The target is a HEAT repeat domain-containing protein from Acutalibacter.

Target sequence: MKGTVKMGKLEKIEKFATKGKVDKLLSFLHDPDRQVCLRAIEALGGFTSQIDVLGALAEMMDDGDVVQRKAAAESFASSEGSYAESVLMHRLEQETDAGVKEAMRESLASIKSHTK

Starting minibinder sequence: DEERKVSAELAAWKNKKTGRVDVILNVTVGGKTKGFYISYIDKKVSISAAEGTIDDEEVLKLAEEVAKSKDKKLAEKLAKLILKKLEEKQ

Computed backbone of the complex, before any changes:
Amino acid sequence: MKGTVKMGKLEKIEKFATKGKVDKLLSFLHDPDRQVCLRAIEALGGFTSQIDVLGALAEMMDDGDVVQRKAAAESFASSEGSYAESVLMHRLEQETDAGVKEAMRESLASIKSHTK
Amino acid sequence: DEERKVSAELAAWKNKKTGRVDVILNVTVGGKTKGFYISYIDKKVSISAAEGTIDDEEVLKLAEEVAKSKDKKLAEKLAKLILKKLEEKQ
Repeated sequence: MKGTVKMGKLEKIEKFATKGKVDKLLSFLHDPDRQVCLRAIEALGGFTSQIDVLGALAEMMDDGDVVQRKAAAESFASSEGSYAESVLMHRLEQETDAGVKEAMRESLASIKSHTK
Repeated sequence: DEERKVSAELAAWKNKKTGRVDVILNVTVGGKTKGFYISYIDKKVSISAAEGTIDDEEVLKLAEEVAKSKDKKLAEKLAKLILKKLEEKQ
């Protein structure tokens, strides 16, 4: 089943993100539709103050493909606090893809620039 | 010791595919917070800070217990041990 089901799931992701329904967003990370997964990763970037979100995005950086790992790294750009910084620092040491590493560095720089 | 207060907060999760346990230990001393990252899988533990890995055997042993238990009081003990070891190197 291709295409049209995405619109319903993507709309749900937007609704859950607006309402702060983090547990619902997390469930979309396991969706077999890759575009749904990527949109959920992006949406979860707004909730990285919650440990379940940090853990899930860290797992995506460990287990995702290049695109998913990069999206997870990018989702941290607006994060605050040392937890998000620690997640990125640890994963940067392990990452081998130049594009993903650059995204990690950029997000880390962003976190450091607005974390006092 | 009222002049120097050490507190620790931890955040932990387990990778369901591999079983690896990740723990972030945030140590606060005098209003400043420093993060340490513990990774534990297959009975092997590592702990690191921004400056690099920490290889002290006593620290590693306690870090393993923190990763297994996720006990906040053990995390505070680990934080104090790390700070003591850092002071000993000065």

All the structures and outcomes here are computational predictions, not experimental measurements.

Our model estimates that K17Q diminishes binding relative to the starting design, which remains the current lead. The edit removes a positive charge from a binder loop, but neither version settles into a reliable position on the target, so there are no contacts to explain the difference.

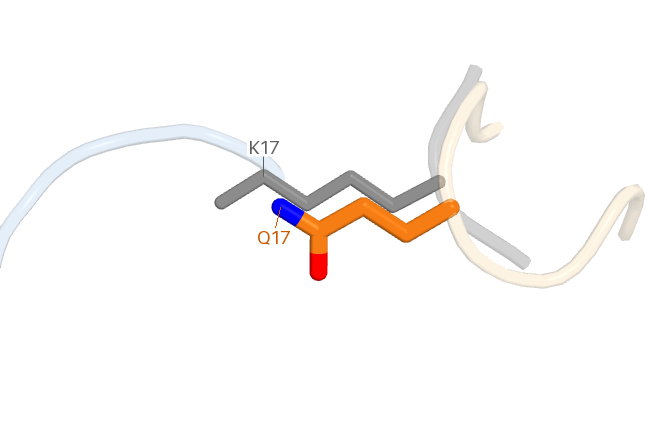
K17Q, with the old binder laid onto the new pose and no target residue near enough to draw; close-ups show old side chains in gray, new ones in orange and target residues in blue. The close-ups each come from a single predicted structure, whose polar contacts are dashed; the description keeps to bonds found in a majority of the models.

In terms of binding the target, the combination of K32E, Y37F and A50G presumably makes the binder superior to the current lead. A defined complex now appears. Phe37, on the binder's third strand, rests against target His90, and Gly50 in a loop grazes target Glu93, while Glu32, also on the third strand, makes no lasting contact. Glycine may let the loop approach more closely, but the credit cannot be divided among the edits. All three are carried forward.

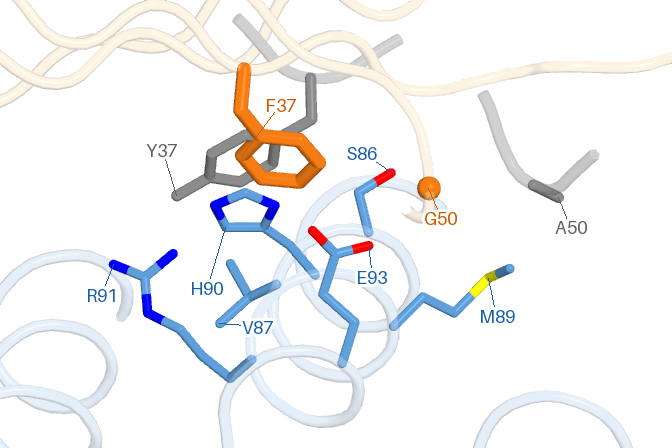
Y37F and A50G, with target Ser86, Val87, Met89, His90, Arg91 and Glu93.

Versus the current lead, the variant with F37Y and E51P is probably an equally good binder. Where Phe37 touches target His90, Tyr37 also lies against Ser86 and Val87 and hydrogen-bonds to Arg91. Meanwhile, the backbone hydrogen bond from binder Glu51 to target Glu93 fades to a glancing contact with proline, which has no amide hydrogen to donate. A gain and a loss may cancel, and neither edit is kept.

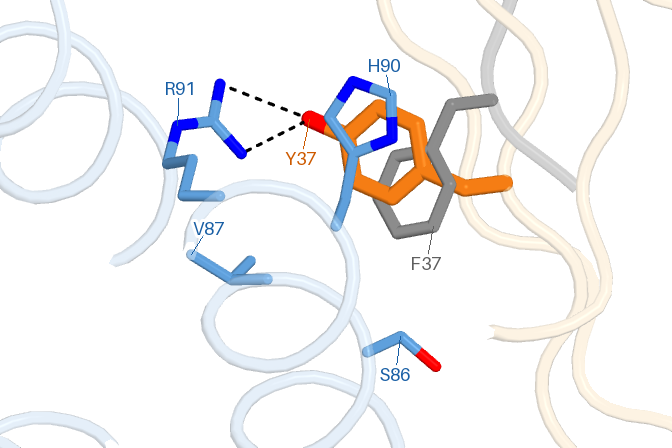
F37Y, with target Ser86, Val87, His90 and Arg91.

The predicted effect of N15Q with E51Q, judged against the current lead, is a reduction in binding. In the lead, Asn15 on the binder's first strand sits against target Glu59, and Glu51 has its backbone bond to Glu93. The variant cannot be placed with confidence. A longer amide at 15 may fit poorly, but either edit could be responsible.

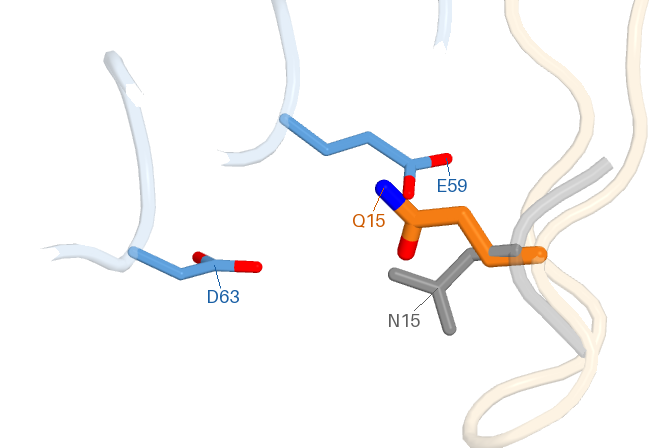
N15Q, with the variant laid onto the earlier design's pose, beside target Glu59 and Asp63.

With L60F and S69N, predicted binding comes out far weaker than for the current lead. Both residues belong to the binder's first helix and have no stable contact with the target, yet the complex loses its definition. The contacts do not explain this, although the bulkier side chains could disturb the binder's own fold.

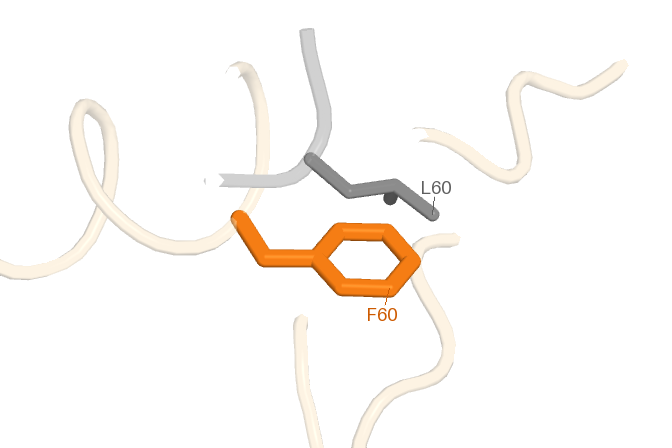
L60F, with the variant laid onto the earlier design's pose and no target residue near enough to draw.

Our model estimates that E51K diminishes binding. The lead's backbone bond from Glu51 to target Glu93 gives way to an uncertain docking arrangement. Lysine would seem the better neighbor for a glutamate, so local charge does not account for the result in this sequence. Glu51 stays.

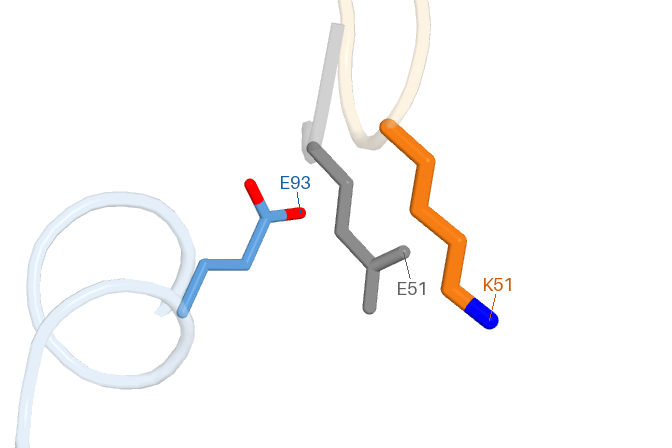
E51K, with target Glu93.

As a partner for the target, the binder with I24G is presumably far inferior to the current lead. Ile24, on the second strand, nestles against target Tyr83 and Ser86, and with glycine no dependable complex is found. The edit probably costs both a nonpolar contact surface and some strand stability, since branched residues favor β-structure and glycine does not.

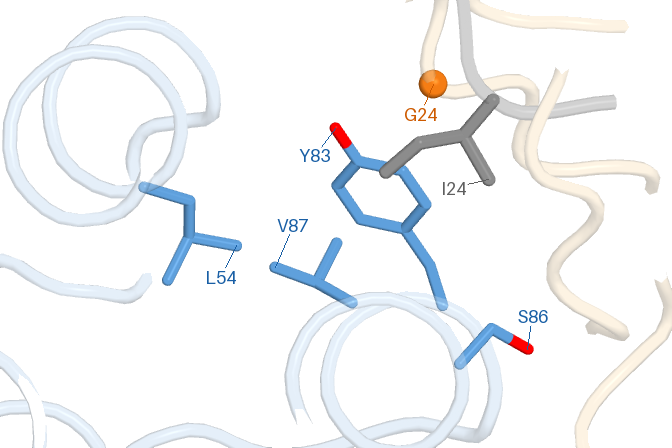
I24G, with target Leu54, Tyr83, Ser86 and Val87.

Versus the current lead, the D22S variant is probably the stronger binder. Asp22, on the binder's second strand, holds a negative charge close to target Glu59 and Asp62. Serine is small and neutral and only brushes Glu59, so the gain most likely comes from relieving repulsion. D22S joins the lead.

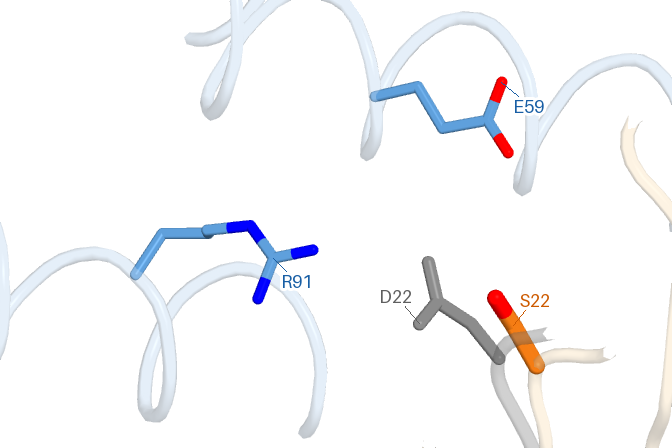
D22S, with target Glu59 and Arg91.

The modelled effect of A11K, I24P and F37Y together is a large reduction in binding. In the lead, Ala11 on the first strand tucks against target Ile51 and Tyr83, Ile24 also meets Tyr83, and Phe37 covers Ser86, Val87 and His90. The variant has no well-defined placement. Lysine in a nonpolar spot and proline within a strand are the likelier culprits, since Tyr37 was tolerated alongside E51P, but none is tested alone here.

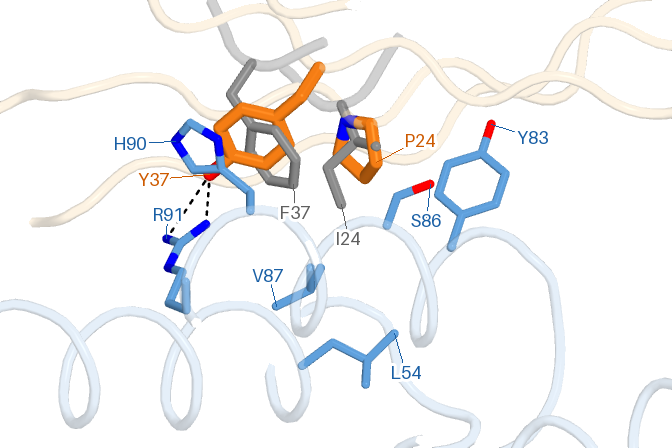
F37Y and I24P, with target Leu54, Tyr83, Ser86, Val87, His90 and Arg91.

With A49K, binding is predicted to be much weaker than for the current lead. Ala49 has no persistent target contact, yet with lysine the model can no longer place the binder reliably. No lost contact explains this. The residue adjoins Gly50 in the loop facing the target, where a long side chain may alter the loop's shape or obstruct its approach.

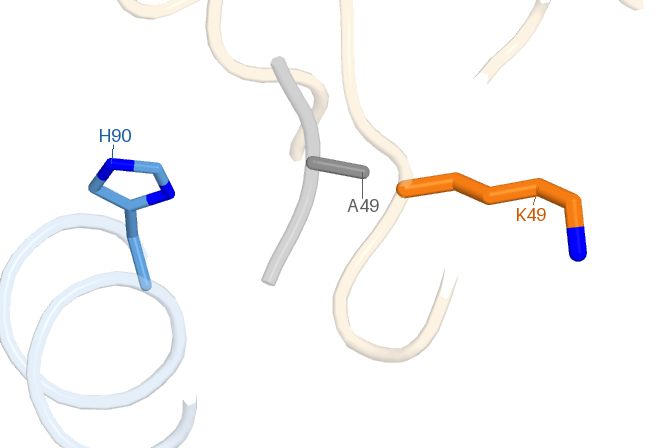
A49K, with target His90.

Our model estimates that E51K, made now in the lead carrying Ser22, boosts binding. Glu51 only skims target Glu93 in this background, whereas Lys51 lies against it and forms a backbone hydrogen bond to it. Binder Gly50 also gains a backbone bond to target His90. Removing a like charge may let the loop settle closer, but the same edit was unfavorable with Asp22 present, so the benefit evidently depends on the rest of the binder. E51K is carried forward.

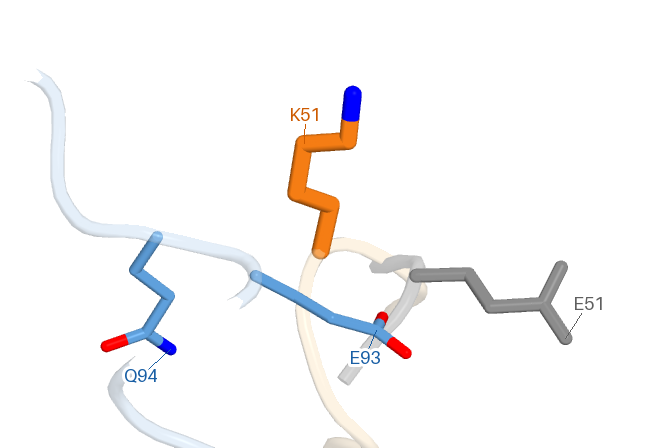
E51K, with target Glu93 and Gln94.

In terms of binding the target, K17N with K70Q presumably makes the binder superior to the current lead. Binder Lys17 makes only fleeting contact with target His30, while the shorter Asn17 hydrogen-bonds to it. Loop position 70 has no consistent target contact with either side chain. The new bond is the natural explanation, though it is not isolated from K70Q, and glutamine at 17 did not help the undocked starting design. Both edits are kept.

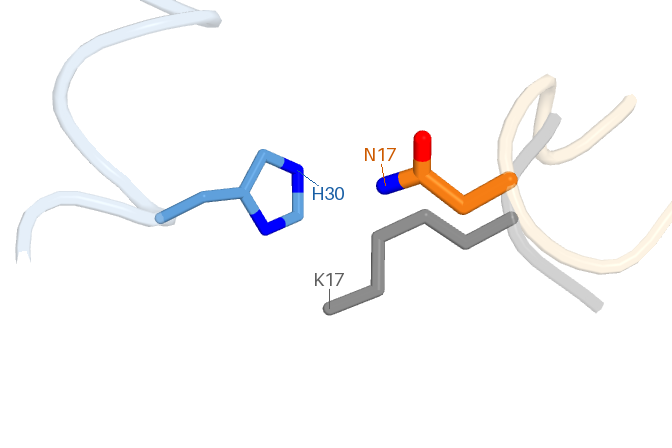
K17N, with target His30.

Versus the current lead, the variant with F37Y, S48R and A49R is probably a far weaker binder. In the lead, Phe37 lies over target Ser86, Val87 and His90. Ser48, on the fourth strand, lightly touches His90, and Ala49 is at the fringe of His90 and Glu93. The variant does not dock convincingly. Adjacent arginines may crowd this region, which would agree with A49K, though the three edits cannot be separated.

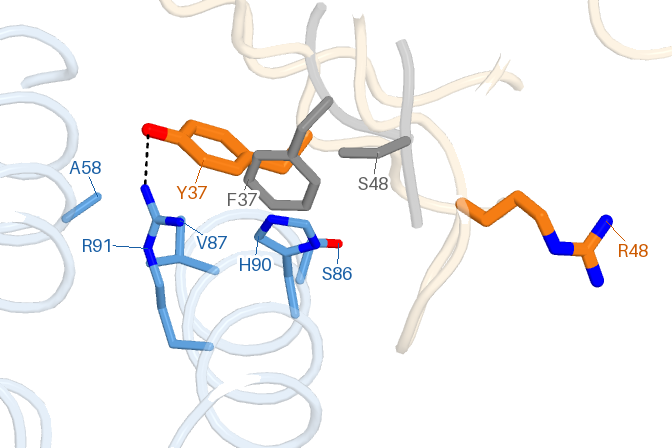
F37Y and S48R, with target Ala58, Ser86, Val87, His90 and Arg91.

The computed effect of K73E on binding, judged against the current lead, is a large reduction. Neither residue at this position in the binder's second helix holds a contact with the target. Elsewhere, binder Asn17 gains packing against target His30, but binder Asn26 loses its hydrogen bond to the backbone of target Ser82. The charge reversal may shift the fold or its seating, although the contacts do not show how.

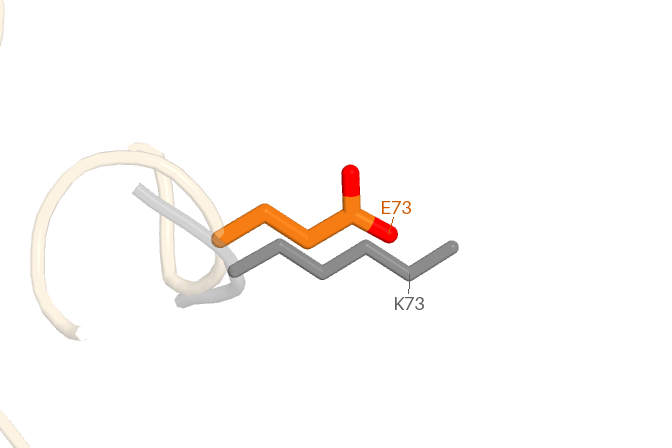
K73E, with no target residue near enough to draw.

With E9D, W13E and A49M, expected binding comes out far weaker than for the current lead. Trp13, on the first strand, normally lies across target Ile51 and Gly55 and hydrogen-bonds to Glu59. Binder Glu9 only grazes Tyr83, as Ala49 does His90 and Glu93. The variant's position on the target is unresolved. Trading a broad indole for a carboxylate beside Glu59 looks especially costly, but position 49 is enlarged too, so the blame may be shared.

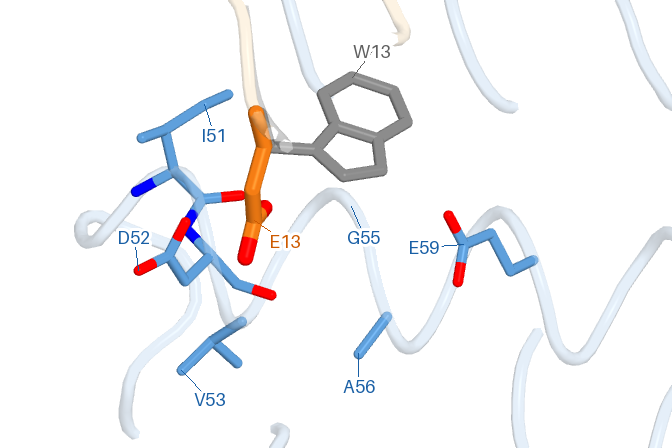
W13E, with the variant laid onto the earlier design's pose, beside target Ile51, Asp52, Val53, Gly55, Ala56 and Glu59.

Our model estimates that S22V, A49E and K51V together greatly diminish binding. The lead has light contacts from Ser22 to target Glu59 and from Ala49 to His90 and Glu93, along with the packing and backbone bond of Lys51 at Glu93. No trustworthy complex emerges for the variant. Adding an acid near Glu93 while removing the lysine is plausibly unfavorable, though valine at 22 could also contribute.

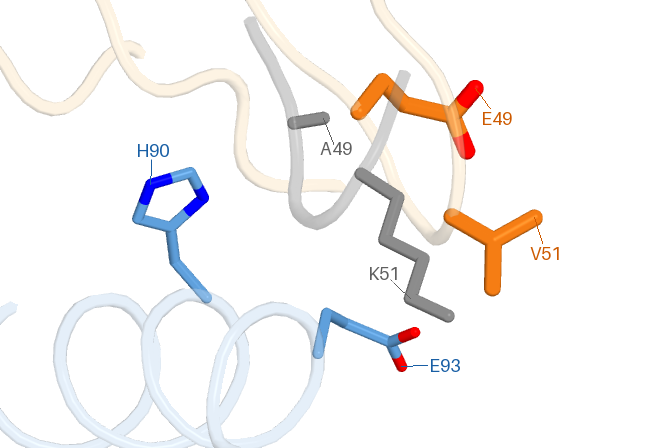
K51V and A49E, with target His90 and Glu93.

For binding the target, D55E presumably leaves the binder on par with the current lead. This loop residue does not engage the target in either form, and the edit preserves its charge. Asp55 is retained.

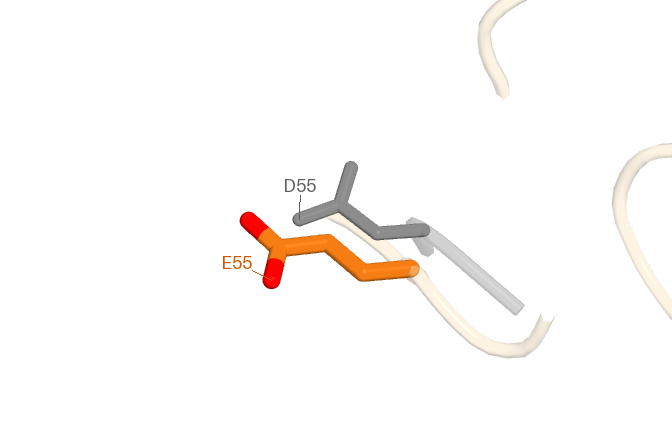
D55E, with no target residue near enough to draw.

Versus the current lead, the K89L variant is probably an equally good binder. Position 89 is at the end of the binder's second helix and makes no sustained target contact as lysine or leucine, which may be why losing the charge matters little. The edit is not adopted.

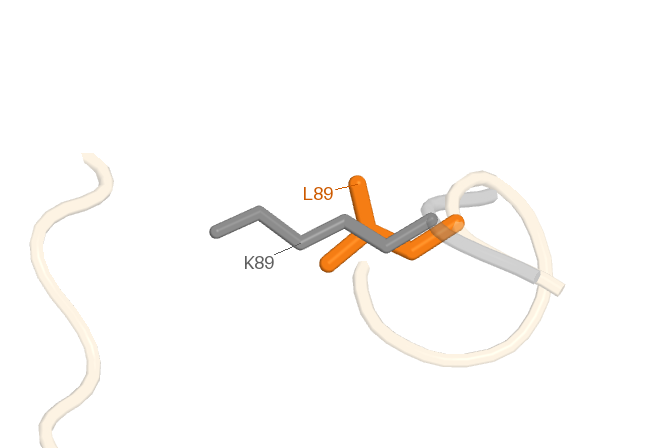
K89L, with no target residue near enough to draw.

The predicted effect of A11L on binding, judged against the current lead, is a large reduction. Leu11 contacts target Ile51 and Tyr83 just as Ala11 does, but binder Asn26 loses its hydrogen bond to the backbone of target Ser82. The larger side chain probably props the surfaces apart, even though its chemistry suits the patch. Ala11 stays.

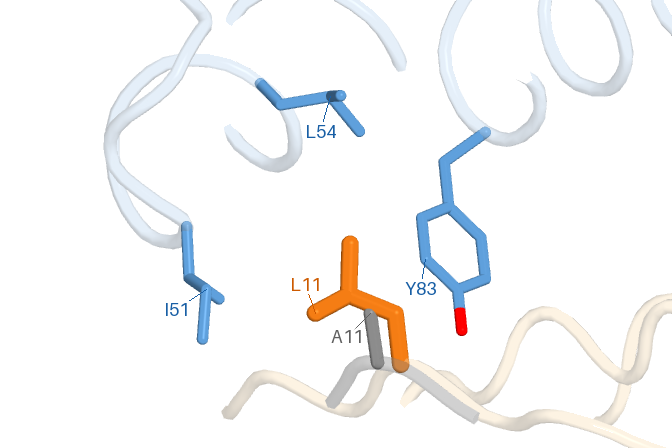
A11L, with target Ile51, Leu54 and Tyr83.

The best design overall carries K17N, D22S, K32E, Y37F, A50G, E51K and K70Q. It is predicted to bind far better than the starting design, with a confidently modelled interface.

Final sequence: DEERKVSAELAAWKNKNTGRVSVILNVTVGGETKGFFISYIDKKVSISAGKGTIDDEEVLKLAEEVAKSQDKKLAEKLAKLILKKLEEKQ

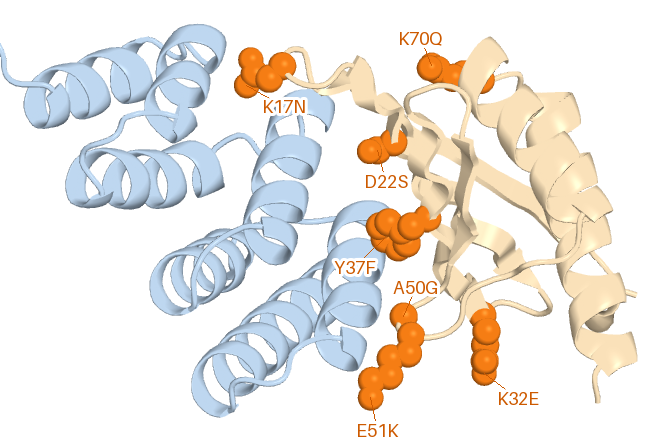
The whole final complex, with the target in pale blue, the binder in pale orange and side chains that differ from the start as orange spheres.

The predictions favor a binder whose strands fit closely against the target's helices. Around target Ile51 and Tyr83, that means a small residue at binder position 11 and a branched nonpolar one at 24, with Trp13 covering Ile51 and Gly55. An aromatic ring at 37 lies over target Ser86, Val87 and His90; phenylalanine serves, and tyrosine may be tolerated.

Hydrogen bonds hold this surface in register. The backbone of binder Leu10 bonds to target Tyr83, and binder Asn26 bonds to Ser82 and Ser86; its link to the Ser82 backbone is missing in two variants predicted to be much weaker. Binder Trp13 and Asn15 bond to target Glu59, and Asn17 to His30. In the binder loop, the Gly50 backbone bonds to target His90 and Gln94, and the Lys51 backbone to Glu93.

Near target Glu59 and Asp62, the predictions favor a small, neutral residue at 22, and with that in place, lysine at 51. They disfavor an acid at 22, extra bulk at 11 or 49, glycine at 24 and probably the loss of the indole at 13. They also argue against treating the binder's helices as free to change, since edits there can weaken modelled binding without touching the target.